# Nanobody mutations at the surface of a plant alpha-amylase

The target was a sequence from alpha-amylase type B isozyme, a starch-degrading enzyme of flowering plants. The site combined a helical face, strands and neighboring loops, and the binder was a nanobody with three variable loops, CDR1 to CDR3.

Target sequence: MWPFPSDRVMQGYAYILTHPGTPCIFYDHFFDWGLKEEIDRLVSIRTRQGIHSESKLQIIEADADLYLAEIDSKVIVKLGPRYDVGHLIPGGFKVVAHGKDYAVWEKI

Starting nanobody: QVQLQESGGGLVQAGGSLRLSCAASGSISGIALATWYRQAPGKQREWVATMLASGFTIYASSVEGRFTLSRDNAKNTVYLQMNSLKPEDTAVYYCNLISGKTQYWGQGTQVTVSS

Backbone model:
């Protein structure tokens, strides 16, 4: 089941492409919904950083309006509408992708 | 201390249905993420489905259209409705809830799908 509006689907891709597991990209999201560039960027980050099924997850903060986690000490993902999260990001990370209610950092 | 209890597993014939529950004991301010994993004997643990705090759900391609993830925030309980079960769905199913800075894991519940 993937019936959610297009403006929330990128949170799903930011989750699945940064987290352990086997991600799935749906044809419609990639070609028909104008999301190709954002999805490609996330795929590049996953590939570049070697995130895989046994990658380790560390929660920085998790609440109803923010999920912030570090994967393998290489990638940080933010999901949710809370703004101003910069003070929660450890030093040595730079933002490399963002969009509505998501952002991804990678270790410099 | 919050603890998780999975339930609802068991033996079912192919094509059947099961509903797994994952209940948190104690008070928890809100579930940011709820995830089910499964592990068959001799295999690596496999991601099954995740629900974000917004209610947006994401499923592994192997279960898409057959499994439905839901939750009851008042009871701090997450459900996995599993329909059209196949023998390849046989595994121990684990629940993972994330709230605050903590991941909570259950002990697992066995699902066995016979042909």

Every structure here was predicted and every verdict on binding was drawn from those predictions, with nothing measured. Numbering runs sequentially along each chain, without an antibody scheme. Mutations were always in the nanobody, and each design was compared with the baseline, the leading design at that point.

## CDR2 and the helical face

The first design had glycine in place of Ser29, tyrosine in place of Phe56 and proline in place of Lys101, and it underperformed in silico. Neither it nor the starting nanobody could be placed reliably on the target, so contacts offered no explanation.

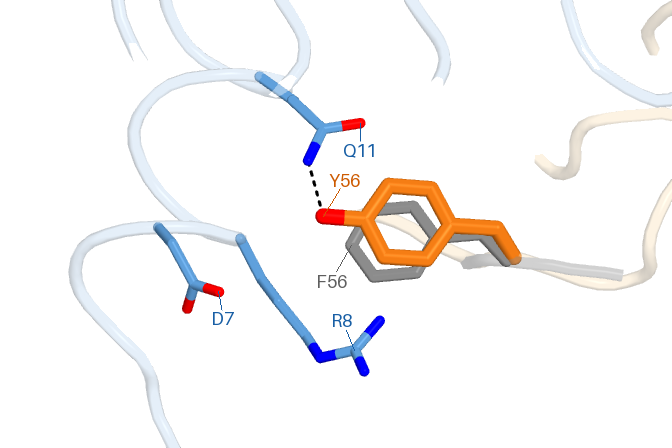
Tyrosine in place of Phe56 near target Asp7, Arg8 and Gln11, with the old binder laid onto the new pose; close-ups show old side chains gray, new ones orange and target residues blue. These views use one predicted model apiece and draw its polar contacts as dashes; the text follows the consensus of the predictions, so the two can differ.

Glutamine in place of Ser54 and tyrosine in place of Ile58 were strongly favored by the calculation. A defined complex emerged. Tyr58 lay against target Trp2, Phe4, Gln11 and Gly12 and hydrogen-bonded to the backbone of Arg8, a use for both its flat ring and its hydroxyl. Gln54 bonded to the backbone of target Ala64 and rested on Pro81. Either mutation could have driven the gain, and both entered the baseline.

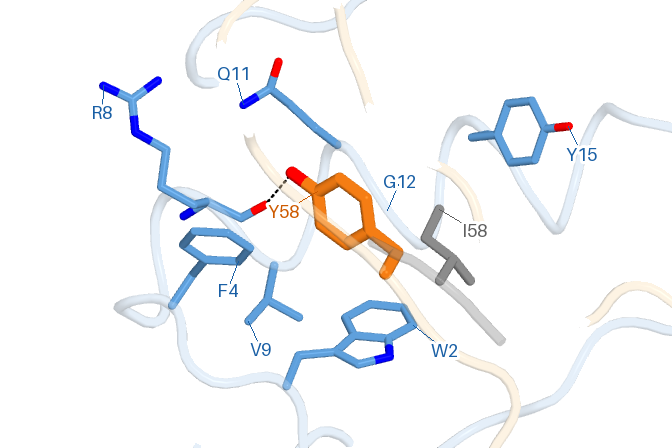
Tyrosine in place of Ile58, with target Trp2, Phe4, Arg8, Gln11 and Gly12.

Next came asparagine in place of Thr57, arginine in place of Tyr58 and asparagine in place of Gly100, a design that underperformed badly in silico. Its position on the target became uncertain. Thr57 and Gly100 had only grazed the target, so the likeliest cause was exchanging the well-seated ring for a flexible, charged chain.

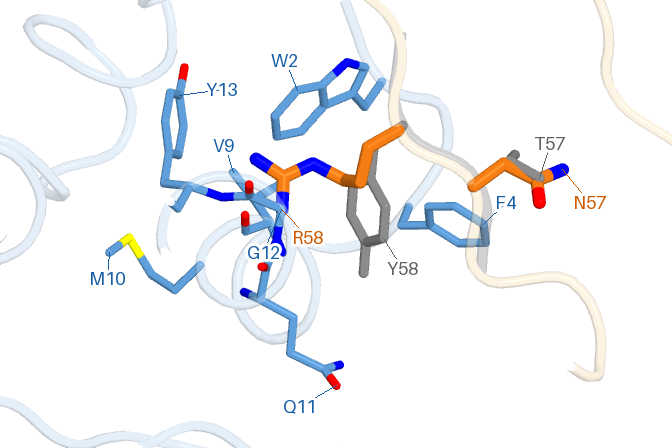
Arginine in place of Tyr58 and asparagine in place of Thr57, laid onto the earlier pose near target Trp2, Phe4 and Gly12.

The calculation heavily disfavored phenylalanine in place of Thr50, valine in place of Tyr58 and tryptophan in place of Lys101. No dependable complex remained. Valine lacked tyrosine's reach and hydroxyl, while the new rings may have crowded target Tyr15 and Ile60, which Thr50 and Lys101 had respectively touched.

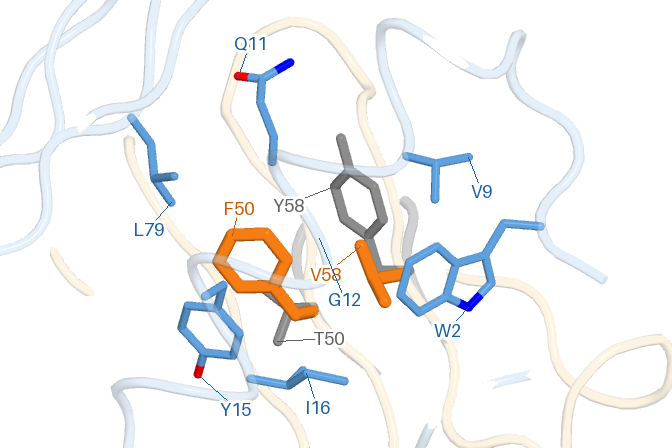
Valine in place of Tyr58 and phenylalanine in place of Thr50, laid onto the earlier pose near target Trp2, Gly12 and Tyr15.

With isoleucine in place of Tyr58, isoleucine in place of Gly100 and phenylalanine in place of Gln103, the design again fell far short in silico. The binding mode was unresolved although Gln54 remained. This suggested that position 58 needed more than a hydrophobic side chain, though the CDR3 mutations, beside target Leu57, Ile59 and Ala62, could also have hurt.

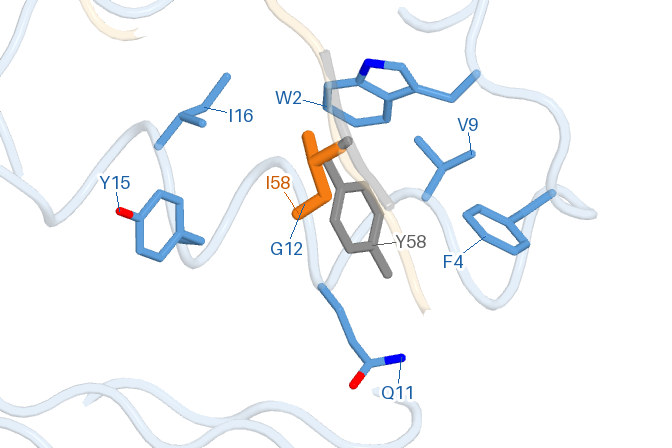
Isoleucine in place of Tyr58, laid onto the earlier pose near target Trp2, Phe4 and Gly12.

## The target's Ala62 to Tyr67 stretch

Methionine in place of Leu33, tryptophan in place of Gln54 and glutamine in place of Ser99 outperformed the baseline in silico by a wide margin. Where glutamine had met target Ala64 and Pro81, the broad indole of Trp54 covered Ala64 through Tyr67 and Leu79 through Pro81, and it hydrogen-bonded to Gln11. Gln99 reached target Asp63 with a hydrogen bond that serine had not made, while Met33 kept leucine's contacts with Tyr15 and Tyr67.

These gains apparently outweighed the loss of bonds from nanobody Thr35 and Tyr37 to target Tyr15, and of contact between nanobody Tyr59 and target Trp2. All three mutations were carried forward.

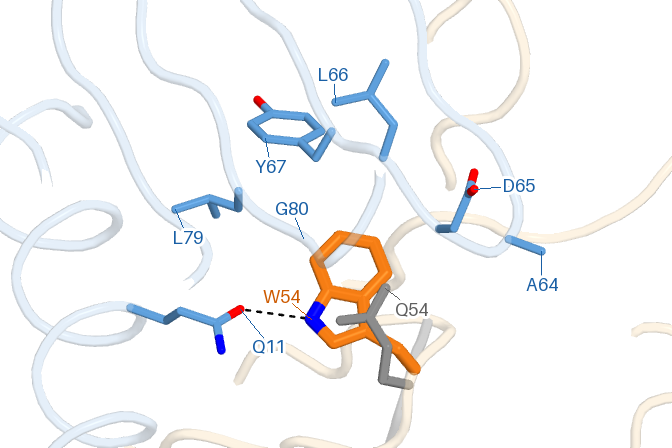
Tryptophan in place of Gln54, with target Gln11, Ala64 through Tyr67, Leu79 and Gly80.

Glutamate in place of Gly100, paired with methionine in place of Thr102, was disfavored by the calculation. Gly100 had formed a backbone-to-backbone hydrogen bond with target Ala62, which glutamate only brushed, and position 102 remained disengaged. Gln99 also lost target Asp63, although the bonds from Thr35 and Tyr37 to target Tyr15 returned. Glycine's flexibility may have let CDR3 approach closely.

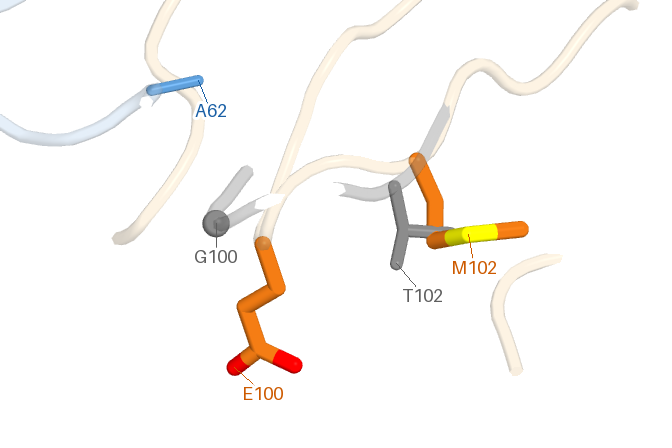
Glutamate in place of Gly100 and methionine in place of Thr102, with target Ala62.

A design bearing alanine in place of Thr35, histidine in place of Leu52 and tyrosine in place of Lys101 underperformed severely in silico. It had no trustworthy placement. All three original residues had made only light contact, leaving the cause unclear, though polar histidine may have been a poor neighbor for target Leu79.

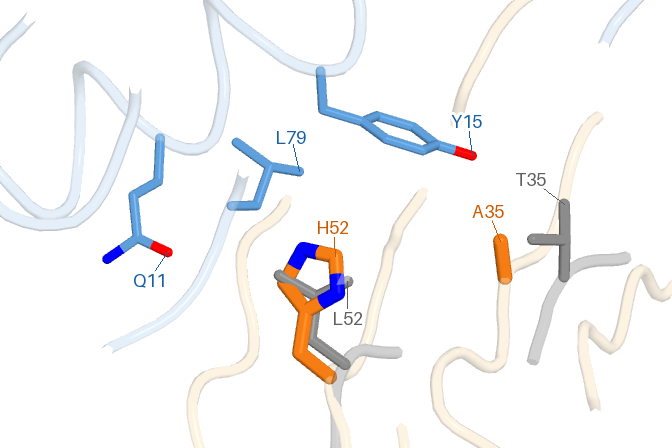
Histidine in place of Leu52 and alanine in place of Thr35, with target Gln11, Tyr15 and Leu79.

Leucine in place of Ile98 and isoleucine in place of Thr102 were strongly disfavored by the calculation. Leu98 kept target Ile59 and Tyr67 and added Ala62, while Ile102 found no lasting partner. Yet Tyr58, Gln99 and Gly100 all lost their hydrogen bonds to the target, and framework Ser61 and Glu64 picked up new contacts. A small change in side-chain branching may have shifted the whole nanobody.

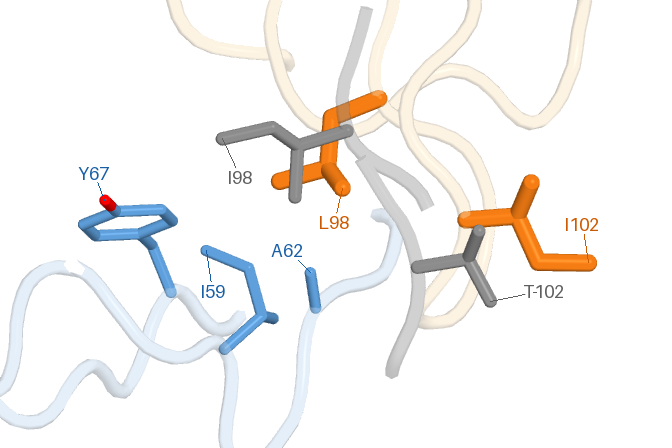
Leucine in place of Ile98 and isoleucine in place of Thr102, with target Ile59, Ala62 and Tyr67.

## The surface around target Gln11 and Tyr15

Combining isoleucine in place of Thr35, serine in place of Tyr58 and tryptophan in place of Gln99 gave a design that greatly underperformed in silico. Ser58 gave up all of tyrosine's contacts, suggesting that a hydroxyl was of little use without a ring to carry it. Ile35 lost a faint contact with target Tyr15, and Trp99 leaned on Asp63 without hydrogen-bonding to it.

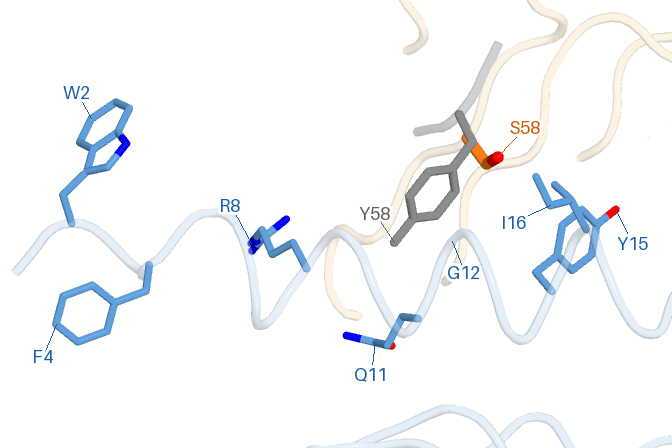
Serine in place of Tyr58, with target Trp2, Phe4, Arg8 and Gly12.

Glycine in place of Trp54, together with arginine in place of Lys101, was sharply disfavored by the calculation. The complex could no longer be modelled with confidence. Arginine conserved the charge of a peripheral residue, so the probable cause was removing the indole that had linked target Gln11 to the surface around Asp65 and Pro81.

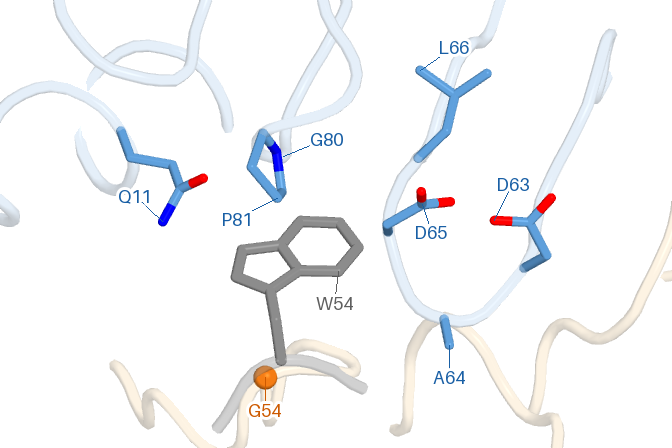
Glycine in place of Trp54, with target Gln11, Ala64, Asp65, Leu66 and Pro81.

The next design carried phenylalanine in place of Ala32, aspartate in place of Thr50 and arginine in place of Phe56, and it underperformed markedly in silico. It too lacked a settled orientation. Each mutation had a plausible cost: bulk where alanine had fitted against target Ala62 and Asp63, a charge where threonine had bonded to Tyr15, and a positive side chain beside target Arg8.

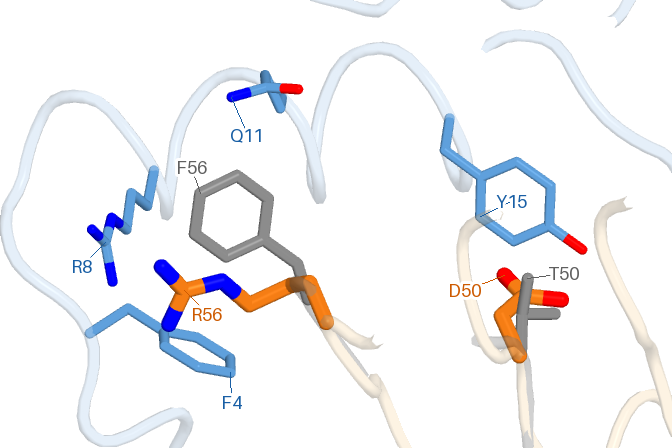
Arginine in place of Phe56 and aspartate in place of Thr50, laid onto the earlier pose near target Phe4, Arg8, Gln11 and Tyr15.

Threonine in place of Tyr58, tyrosine in place of Gln99 and isoleucine in place of Gln103 were likewise heavily disfavored by the calculation. Thr58 merely skimmed target Tyr15, abandoning Trp2, Phe4, Arg8 and Gly12. Tyr99, like tryptophan earlier, touched target Asp63 without bonding to it. Ile103 preserved the contact with target Ile59, making it the least likely culprit.

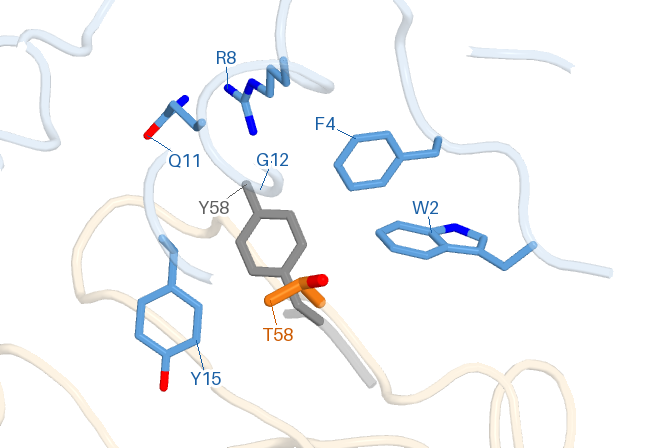
Threonine in place of Tyr58, with target Trp2, Phe4, Arg8, Gly12 and Tyr15.

With tyrosine in place of Thr50, valine in place of Ile98 and isoleucine in place of Gln103, the nanobody underperformed in silico. Val98 retained target Ile59 and Tyr67, and Ile103 added Leu57. Tyr50 traded threonine's hydrogen bond to target Tyr15 for bonds to the backbone of Gln11 and Gly12. Framework Trp47, however, no longer rested on Tyr15, perhaps displaced by the larger neighbor.

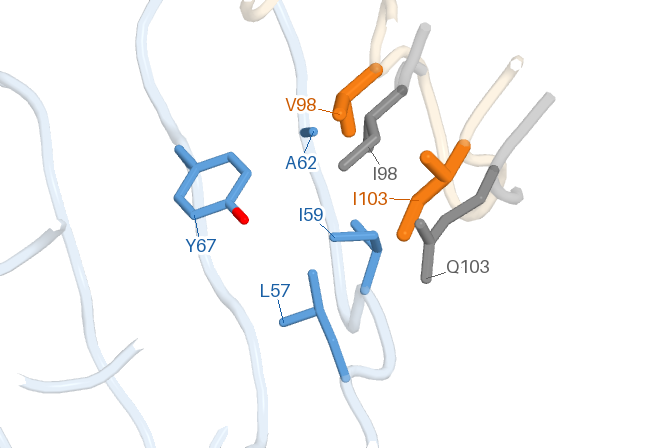
Valine in place of Ile98 and isoleucine in place of Gln103, with target Leu57, Ile59, Ala62 and Tyr67.

The calculation strongly disfavored alanine in place of Thr35, tyrosine in place of Thr50 and valine in place of Thr102. Tyr50 made the same backbone bonds, while Ala35 and Val102 stayed clear of the target. Gln99 lost its bond to target Asp63, and new contacts from nanobody Tyr37, Gln44 and Glu64 hinted at a shifted fit. Fresh hydrogen bonds were again no guarantee of better predicted binding.

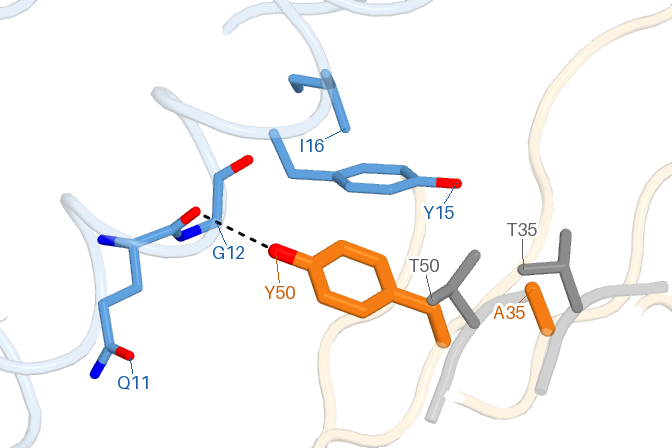
Tyrosine in place of Thr50 and alanine in place of Thr35, with target Gln11, Gly12, Tyr15 and Ile16.

Phenylalanine in place of Leu52, methionine in place of Phe56 and serine in place of Thr102 outperformed the baseline in silico. Leucine had hardly reached target Gln11 and Leu79, whereas Phe52 nestled against Tyr15, Tyr67 and Leu79. Filling that hydrophobic patch was the most plausible gain, since Met56 kept target Phe4 and Arg8 but lost Gln11, and Ser102 made no stable contact. Trp54 slipped off target Ala64 and Gln103 off Ile59, while Ser61 gained Cys24. This design became the baseline.

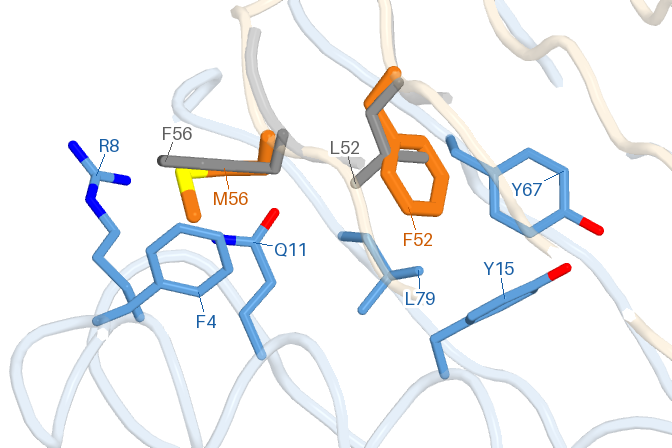
Methionine in place of Phe56 and phenylalanine in place of Leu52, with target Phe4, Arg8, Tyr15, Tyr67 and Leu79.

## From target Trp2 across to Ala64

Isoleucine in place of Tyr59 and aspartate in place of Gln103 were disfavored by the calculation. The backbone hydrogen bond from position 59 to target Trp2 survived, and position 103 remained marginal, losing only a slight touch on target Leu57. The contacts did not account for the decline.

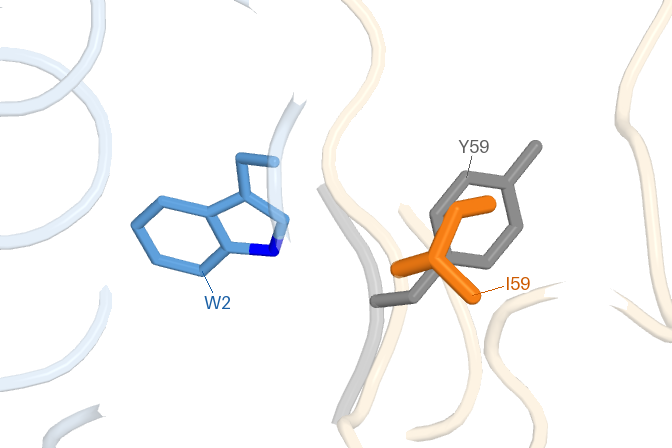
Isoleucine in place of Tyr59, with target Trp2.

A design with valine in place of Phe52, serine in place of Tyr58 and serine in place of Ile98 underperformed drastically in silico. No reliable arrangement was found. All three side chains had shrunk, presumably weakening the hydrophobic cover over target Trp2, Phe4, Tyr15, Ile59 and Tyr67 at once.

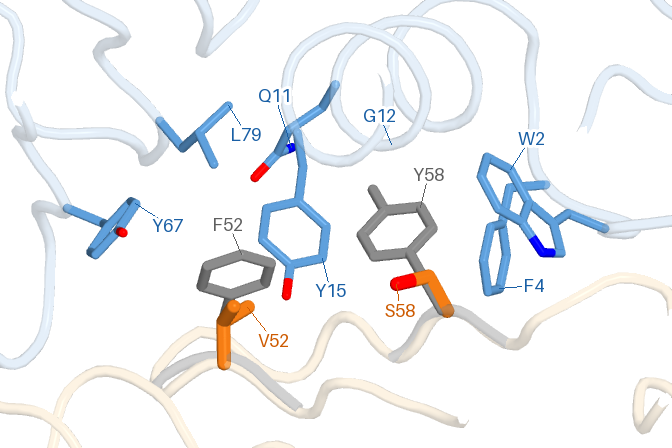
Serine in place of Tyr58 and valine in place of Phe52, laid onto the earlier pose near target Trp2, Phe4, Tyr15 and Tyr67.

Lysine in place of Ala53 and histidine in place of Tyr59 underperformed in silico. Lys53 touched target Ala64 just as alanine had, forming no salt bridge with nearby Asp63. His59 lost the backbone bond to target Trp2, which may explain the drop.

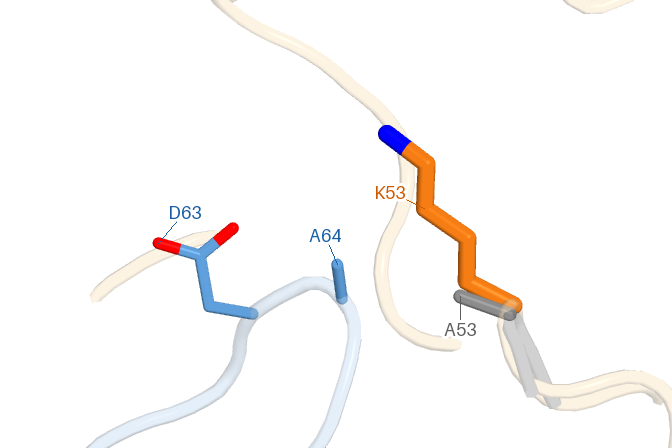
Lysine in place of Ala53, with target Asp63 and Ala64.

## The interface as a whole

The best design overall carried Met33, Phe52, Trp54, Met56, Tyr58, Gln99 and Ser102. It far outperformed the starting nanobody in silico, with a confidently predicted interface.

Final nanobody: QVQLQESGGGLVQAGGSLRLSCAASGSISGIAMATWYRQAPGKQREWVATMFAWGMTYYASSVEGRFTLSRDNAKNTVYLQMNSLKPEDTAVYYCNLIQGKSQYWGQGTQVTVSS

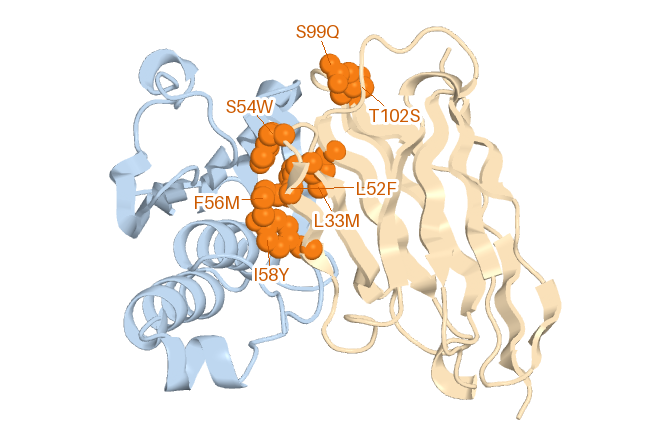
The final complex, with the target pale blue, the nanobody pale orange and side chains that differ from the start as orange spheres.

Because mutations always came in groups, the role of each position remained an inference. The predictions favored three aromatic side chains in CDR2. Tyr58 covered target Trp2, Phe4 and Gly12 and bonded to the Arg8 backbone. Trp54 spanned target Asp65 to Tyr67 and Leu79 to Pro81 while bonding to Gln11. Phe52 filled the space by target Tyr15, Tyr67 and Leu79.

Around these, the predictions favored nonpolar Met33, Met56 and Ile98, a small Ala32, and compact Thr50 joining framework Trp47 in hydrogen bonds to target Tyr15. In CDR3 they favored Gln99 bonding to target Asp63 and Gly100 pairing with the Ala62 backbone. At the far edge, Tyr59, Ser61 and Glu64 met target Met1, Trp2, Cys24 and Phe26.

The predictions argued against designs that removed the rings at 52, 54 or 58, put rings at 50 or 99, gave position 100 a side chain, or introduced charge at 50, 56 or 58. What they favored on this target was broad aromatic coverage, with hydrogen bonds that left the neighboring contacts in place.